# Nanobody side chains at the surface of a DUF2384 protein

The surface covered by this nanobody lay on a DUF2384 domain-containing protein from Stenotrophomonas. It combined a hydrophobic patch on helical segments, an adjoining loop with exposed backbone, and an acidic edge. All structures and outcomes here were computed by a model rather than measured, and real binding may differ.

Target sequence: MHESERNQPDDLEEGGIRIFQRIAEAWSLGKDEQRQMLALPELPQTADDAQWLIDDLVLMRIGYIISIYRMLHTIFRSPQQANSWIRRKNAAAMFGGEPAIKLMCTGDIEILEAVRNHLDAQMR

Starting nanobody: DVQLVESGGGLVQAGGSLGLSCAASGTTSSSLGMGWYRQAPGKQREMVATSFRGGRINYADSAKGRFTISRDNAKNTVYLQMNSLKPEDTAVYYCNYLLRNGRGELEFYWGQGTQVTVSS

Computed backbone of the complex, before any changes:
């Protein structure tokens, strides 16, 4: 039973940002794009930074981003297609002919959720 | 039914100014974003300026320093002030709003467009 010991804020915040950084590499996000997507004034450089910079709202953003990443790799067989999706022009109604990254980099949690829900609907 | 109505287009000499407005009706949903786009004959529609909830504003490189997007939430209206106009700004200008549709999904709603013509 590890429920209480595994959910300390420090472990969750450090783990979340580490996963985000791996996704950021896969999507080739620049530092400004990373900050914008998480709505952070600066990116954490150390585990101590993560503790101070990453609150519940940032964790929610990371959670949606992780879900988006996973859904893309379910929808697309090619990792290259999955990882390039956010930069491709998108004719779907919520994207208005522009790449999803334009919306995702607003840092709006409701928009990240909507991108996740858009992809989820495609899987059904 | 959501309706977006653009106004303010017309003919102007190069170096002149125009103000566009776009009023939204038929919705009680809060907009997550508003924008101005344009389409010149034979070209794809392109972003000119966007204003998202939370204050993020983006401009196309061609618009920076000359165009200003603003909004009046009480009137549910978005504006585009265009200064120092050039003939290459000639296009049909469309507004859009990012709103939730009847199924709770985000969707851009588009206006019918207003013609801007800049003479040399």
């Amino acid at each position: 039973m590890h429920e209480s010991e595994r959910n300390q804020p420090d472990d969750l915040e450090e783990g979340g940002i580490r996963i985000f950084q791996r996704i950021a590499e896969a999507w080739s996000l620049g530092k400004d794009e990373q900050r914008q997507m998480l709505a952070l004034p600066e990116l954490p450089q150390t585990a101590d930074d993560a503790q101070w910079l990453i609150d519940d709202l940032v964790l929610m953003r990371i959670g949606y981003i992780i879900s988006i990443y996973r859904m893309l790799h379910t929808i697309f067989r090619s990792p290259q297609q999955a990882n390039s999706w956010i930069r491709r022009k998108n004719a779907a109604a919520m994207f208005g002919g522009e790449p999803a990254i334009k919306l995702m980099c607003t840092g709006d949690i409701e928009i990240l959720e909507a991108v996740r829900n858009h992809l989820d609907a495609q899987m059904r | 039914d959501v309706q977006l109505v653009e106004s303010g287009g017309g003919l102007v000499q190069a170096g002149g100014s125009l103000g566009l407005s776009c009023a939204a009706s038929g919705t009680t949903s809060s907009s997550l974003g508003m924008g101005w786009y344009r389409q010149a004959p034979g070209k794809q529609r392109e972003m000119v300026a966007t204003s998202f909830r939370g204050g993020r504003i983006n401009y196309a490189d061609s618009a920076k320093g000359r165009f200003t997007i603003s909004r009046d939430n009480a009137k549910n209206t978005v504006y585009l002030q265009m200064n120092s106009l050039k003939p290459e700004d000639t296009a049909v200008y469309y507004c859009n709003y990012l709103l939730r549709n009847g199924r709770g999904e985000l969707e851009f709603y588009w206006g019918q467009g207003t013609q801007v013509t800049v003479s040399s």

Residues are numbered sequentially along each chain, not by an antibody scheme.

In the starting model, the binder's CDR3 lay along the target loop at A93 to G96 and reached helical I111 and A114. CDR2 covered target L103 and T106, while binder R53 and R100 met the acidic edge at D108 and E110. Each variant was made from the parent sequence, the best design up to that point, and its swaps were carried forward only if it improved on that parent.

## 1. F52V/R53I

The CDR2 swaps F52V/R53I were computed to be strongly unfavorable. Binder F52 had rested on target L103 and T106, and R53 had formed salt bridges with D108 and E110. Valine has less reach than phenylalanine and isoleucine has no charge, so either loss could explain why the nanobody was no longer placed reliably.

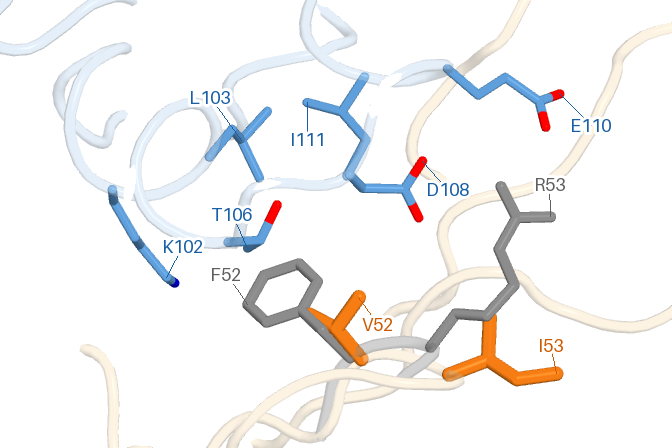
F52V/R53I overlaid on the parent pose, with old side chains gray, new ones orange and target residues, including L103, T106, D108 and E110, blue. Throughout, dashed lines are the polar contacts of just the one model drawn; the discussion ignores those that don't recur across predictions.

## 2. F52Y/F108V

F52Y/F108V was computed to be strongly favorable and became the parent sequence. Binder Y52 kept an aromatic ring on target L103 and T106. In CDR3, V108 retained the backbone hydrogen bond to target A93 and the packing on M94 and G96, but gave up F95 and L103. Binder L98 now reached L103. The smaller side chain may have let CDR3 settle better, although neither swap was tested alone.

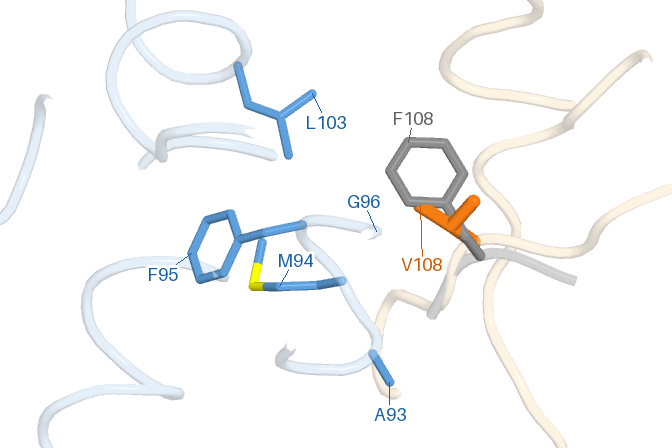
F108V beside target A93, M94, F95, G96 and L103.

## 3. R53N/R56I/R100Y

For R53N/R56I/R100Y, the computed effect was strongly unfavorable. Binder R53 and R100 had paired with the acidic edge, while R56 in CDR2 had hydrogen bonded to target Q36 and lain against T106. No dependable pose emerged, plausibly because so much positive charge had been removed from a face opposite carboxylates.

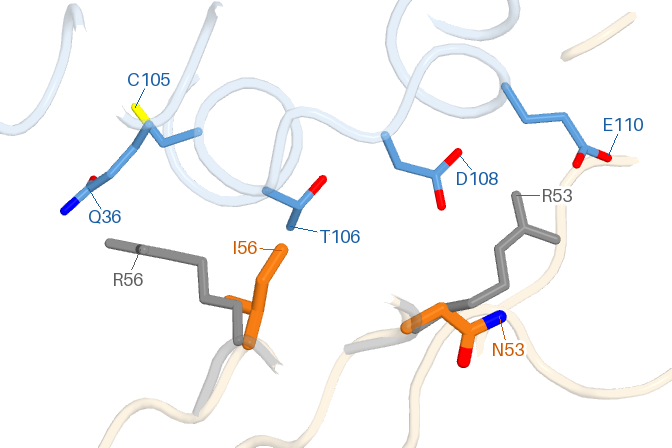
R53N and R56I overlaid on the parent pose, near target Q36, T106, D108 and E110.

## 4. L106F/E107L

In CDR3, L106F/E107L was predicted to be highly unfavorable. Binder L106 had fitted among target M94, I111 and A114, with E107 lying against A93. A rigid ring may have been too bulky for the leucine's niche, but the modelled complex was too uncertain to separate this from the loss of the glutamate.

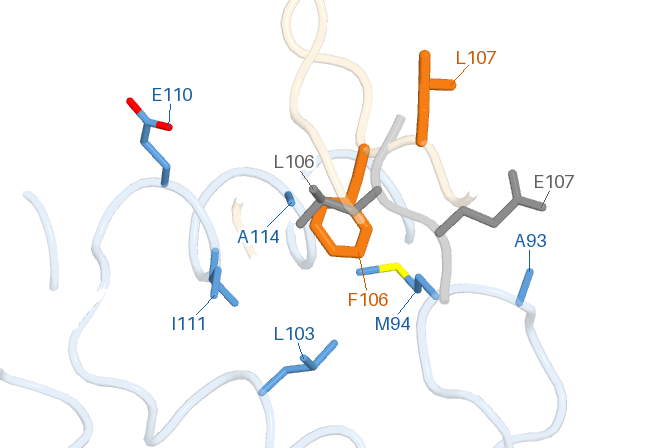
L106F/E107L with target A93, M94, I111 and A114.

## 5. L32F/V108Y

L32F/V108Y was computed to be roughly neutral, so the parent sequence stayed. In CDR1, F32 added contact with target E110 to the existing packing on I111. Binder Y108 kept the backbone bond to A93 and regained F95, while binder L98 lost touch with I111. Both rings were thus accommodated, without a net predicted gain.

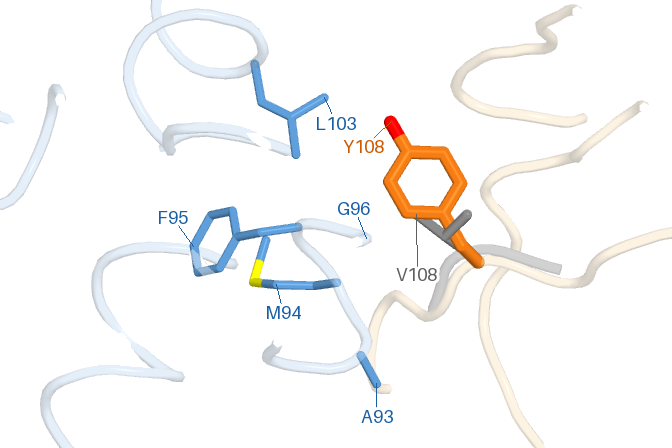
V108Y beside target A93 to G96 and L103.

## 6. R53T/R56F/L106Y

The prediction for R53T/R56F/L106Y was strongly unfavorable, and the nanobody's position became uncertain. The CDR2 swaps removed the charge facing target D108 and E110 and the hydrogen-bonding side chain facing Q36. Tyrosine also brought bulk and a hydroxyl to the nonpolar site of binder L106. Any of these could have been costly.

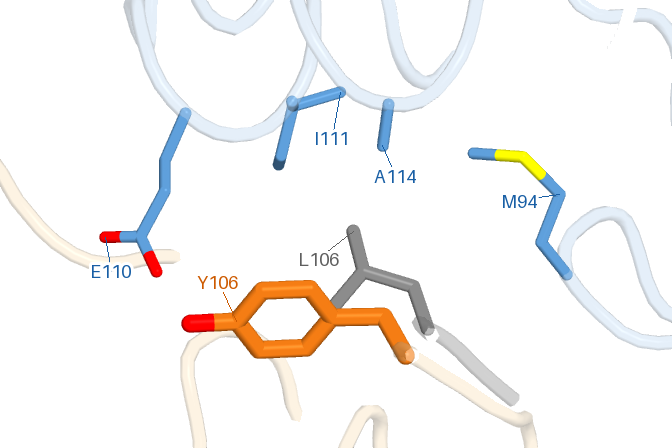
L106Y overlaid on the parent pose, among target M94, E110, I111 and A114.

## 7. R56Y/R100Y

R56Y/R100Y was computed to be unfavorable by a wide margin. Tyrosine can donate a hydrogen bond, but it could not reproduce the salt bridge from binder R100 to target E110, and it may have lacked the flexible reach of R56 toward Q36. Keeping binder R53 was not enough to preserve a well-defined complex.

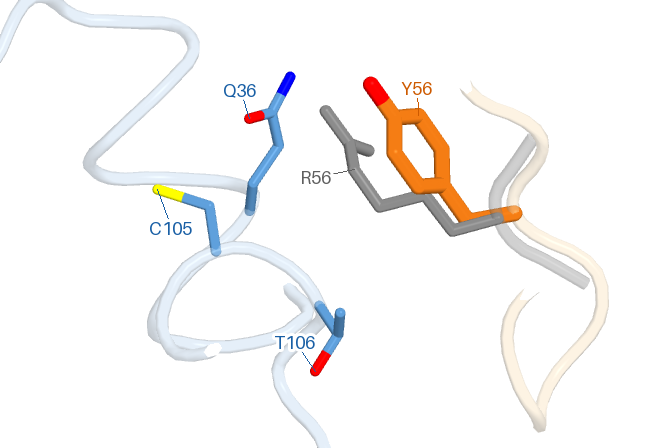
R56Y overlaid on the parent pose, near target Q36, C105 and T106.

## 8. R53G/E107F

With R53G/E107F, the computed result was highly unfavorable. Glycine removed the side chain that had bridged target D108 and E110 and may have loosened CDR2, while phenylalanine put a large ring where binder E107 had met only A93. With no trustworthy pose, the lost salt bridges remained a likely but unproven cause.

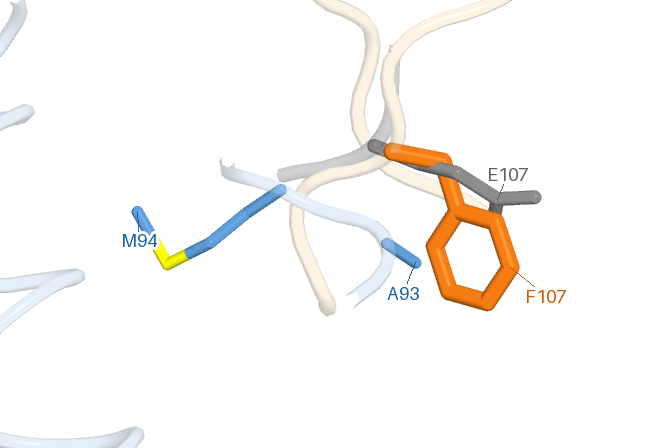
E107F next to target A93 and M94.

## 9. L32E/R100Q

L32E/R100Q came out as strongly unfavorable in the computation. Binder L32 had covered target I111, and R100 had paired with E110. The swaps put a carboxylate near this hydrophobic and acidic surface while withdrawing a positive charge, a mismatch that could explain the lack of a reliable placement.

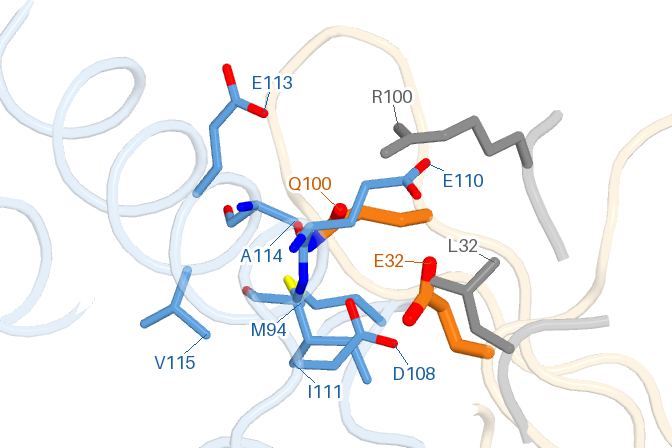
L32E/R100Q overlaid on the parent pose, near target D108, E110, I111 and E113.

## 10. R53Y/V108Y

A strongly unfavorable effect was computed for R53Y/V108Y, with no settled binding mode. Binder Y108 had been tolerated against the target loop in variant 5, albeit alongside L32F. Suspicion therefore fell on R53Y, whose neutral ring could not complement the charges of target D108 and E110.

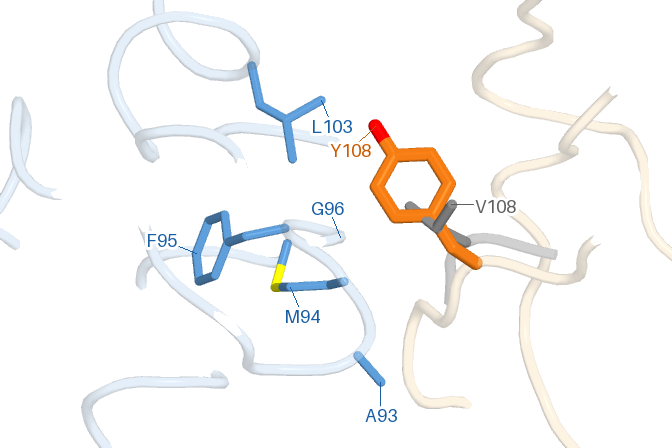
V108Y with target A93, M94, F95, G96 and L103.

## 11. Y52F/R53E/E107G

Y52F/R53E/E107G was computed to be very unfavorable and left the pose unresolved. Y52F merely restored the starting ring over target L103 and T106, and E107G removed a side chain beside A93. The charge reversal at binder position 53 seemed the likeliest problem, since glutamate would be expected to repel target D108 and E110.

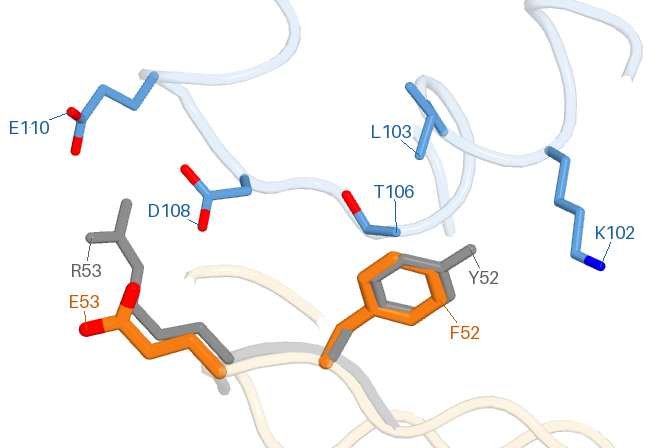
Y52F and R53E overlaid on the parent pose, near target L103, T106, D108 and E110.

## 12. L32F/E107T

Computed to be favorable, L32F/E107T became the new parent sequence. As in variant 5, binder F32 lay across target E110 and I111, and binder L98 lost its contact with I111. T107 only grazed target A93 and M94. Threonine may have helped by removing negative charge, or V108Y may earlier have masked a benefit of F32; the contacts did not settle which.

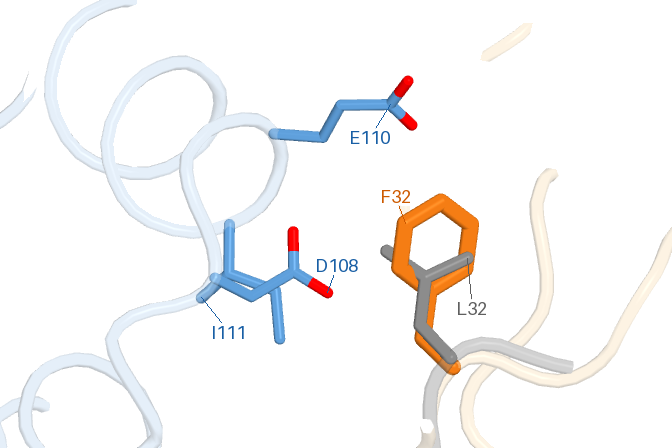
L32F beside target D108, E110 and I111.

## 13. F32I/Y52L/L98Y

The modelled effect of F32I/Y52L/L98Y was strongly unfavorable. Branched aliphatic side chains replaced the binder's rings over target I111 and L103, while a bulky tyrosine replaced L98, which had also touched L103. This probably disturbed the fit across the hydrophobic patch, though the prediction gave no firm geometry to inspect.

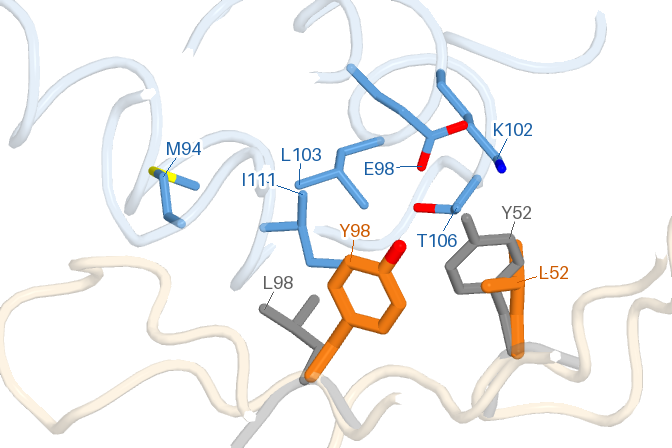
Y52L and L98Y overlaid on the parent pose, near target M94, L103, T106 and I111.

## 14. Y52L/R56T

Y52L/R56T, both in CDR2, was predicted to be highly unfavorable. In the parent, binder Y52 had covered target L103 and T106, and R56 had lain against Q36 while hydrogen bonding to the C105 backbone. Threonine was probably too short to reach that backbone, and leucine lacked the ring's flat face. The variant could not be positioned with any certainty.

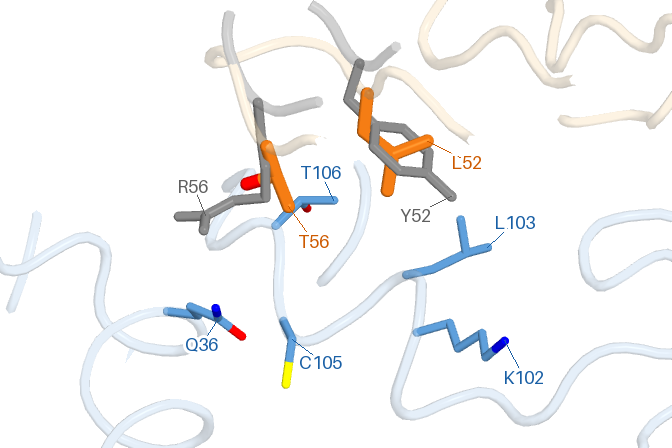
Y52L/R56T with target Q36, L103, C105 and T106.

## 15. Y52F/G54N/N58D

Y52F/G54N/N58D was computed to be favorable, and all three CDR2 swaps were carried forward. Binder F52 kept target L103 and T106 and added K102, which binder T50 now also touched. Neither G54 nor N58 had made steady contact, but N54 hydrogen bonded to the target T106 backbone, and D58 brushed K102, perhaps with some electrostatic benefit. The gain could not be assigned to any single swap.

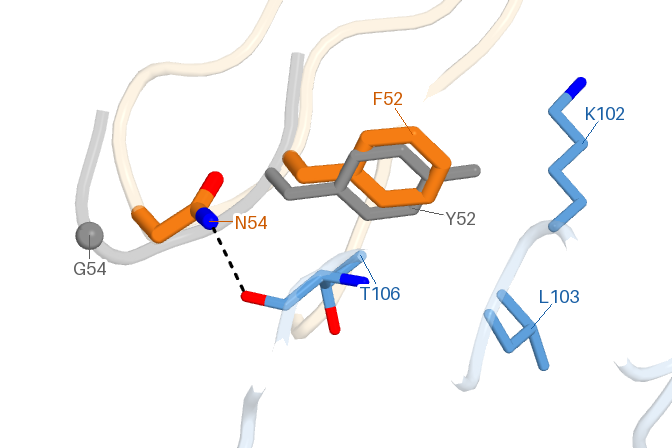
Y52F and G54N beside target K102, L103 and T106.

## 16. F32I/D58K

For F32I/D58K, the computed outcome was strongly unfavorable, without a credible pose. Isoleucine removed the binder's ring from target E110 and I111, and lysine set a positive charge near target K102. Because leucine had served at position 32 earlier, isoleucine's different branching or repulsion between the lysines seemed likelier causes than loss of the ring alone.

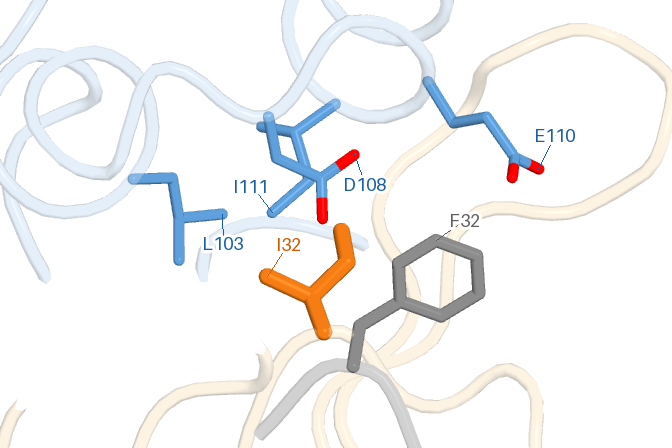
F32I overlaid on the parent pose, near target L103, D108, E110 and I111.

## The resulting design and what the target favored

Variant 15 was the best design overall. It differed from the start by L32F/G54N/N58D/E107T/F108V and was computed to be far more favorable, with a confidently modelled interface.

Final nanobody: DVQLVESGGGLVQAGGSLGLSCAASGTTSSSFGMGWYRQAPGKQREMVATSFRNGRIDYADSAKGRFTISRDNAKNTVYLQMNSLKPEDTAVYYCNYLLRNGRGELTVYWGQGTQVTVSS

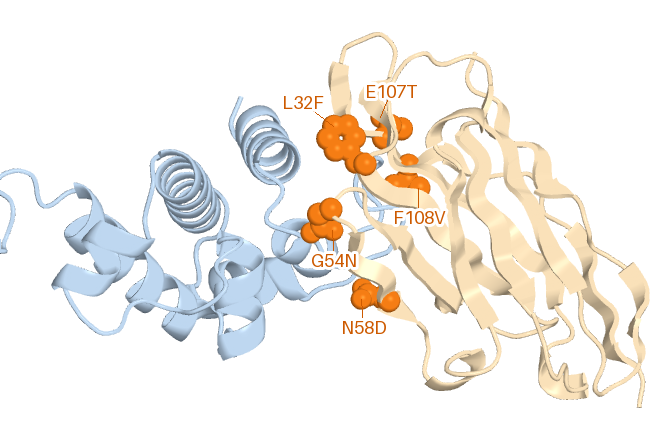
The whole final complex, with the target pale blue, the binder pale orange and side chains that differ from the start as orange spheres.

The predictions favored positive charge opposite the acidic edge, with binder R53 on target D108 and E110, and R100 on E110. They also favored the long, polar R56 reaching target Q36 and the C105 backbone. Every variant that replaced any of these arginines fared much worse, although each carried more than one swap.

Over the hydrophobic patch, the preferred binder had phenylalanine or tyrosine at 52 against target L103 and T106, phenylalanine or leucine at 32 against I111, and leucines at 98 and 106. Binder position 108 bonded to target A93 through its backbone and accepted valine or an aromatic ring, with valine in the best design and a small threonine beside it at 107. Polar binder residues completed the rim: N54 at the target T106 backbone, T50 and D58 near K102, and framework Y37 hydrogen bonded to E98 and K102.

With the same caution about combined swaps, the predictions argued against acidic residues at binder positions 32 and 53, lysine at 58, aromatic bulk at 98 or 106, isoleucine at 32, and smaller aliphatic side chains in place of the ring at 52.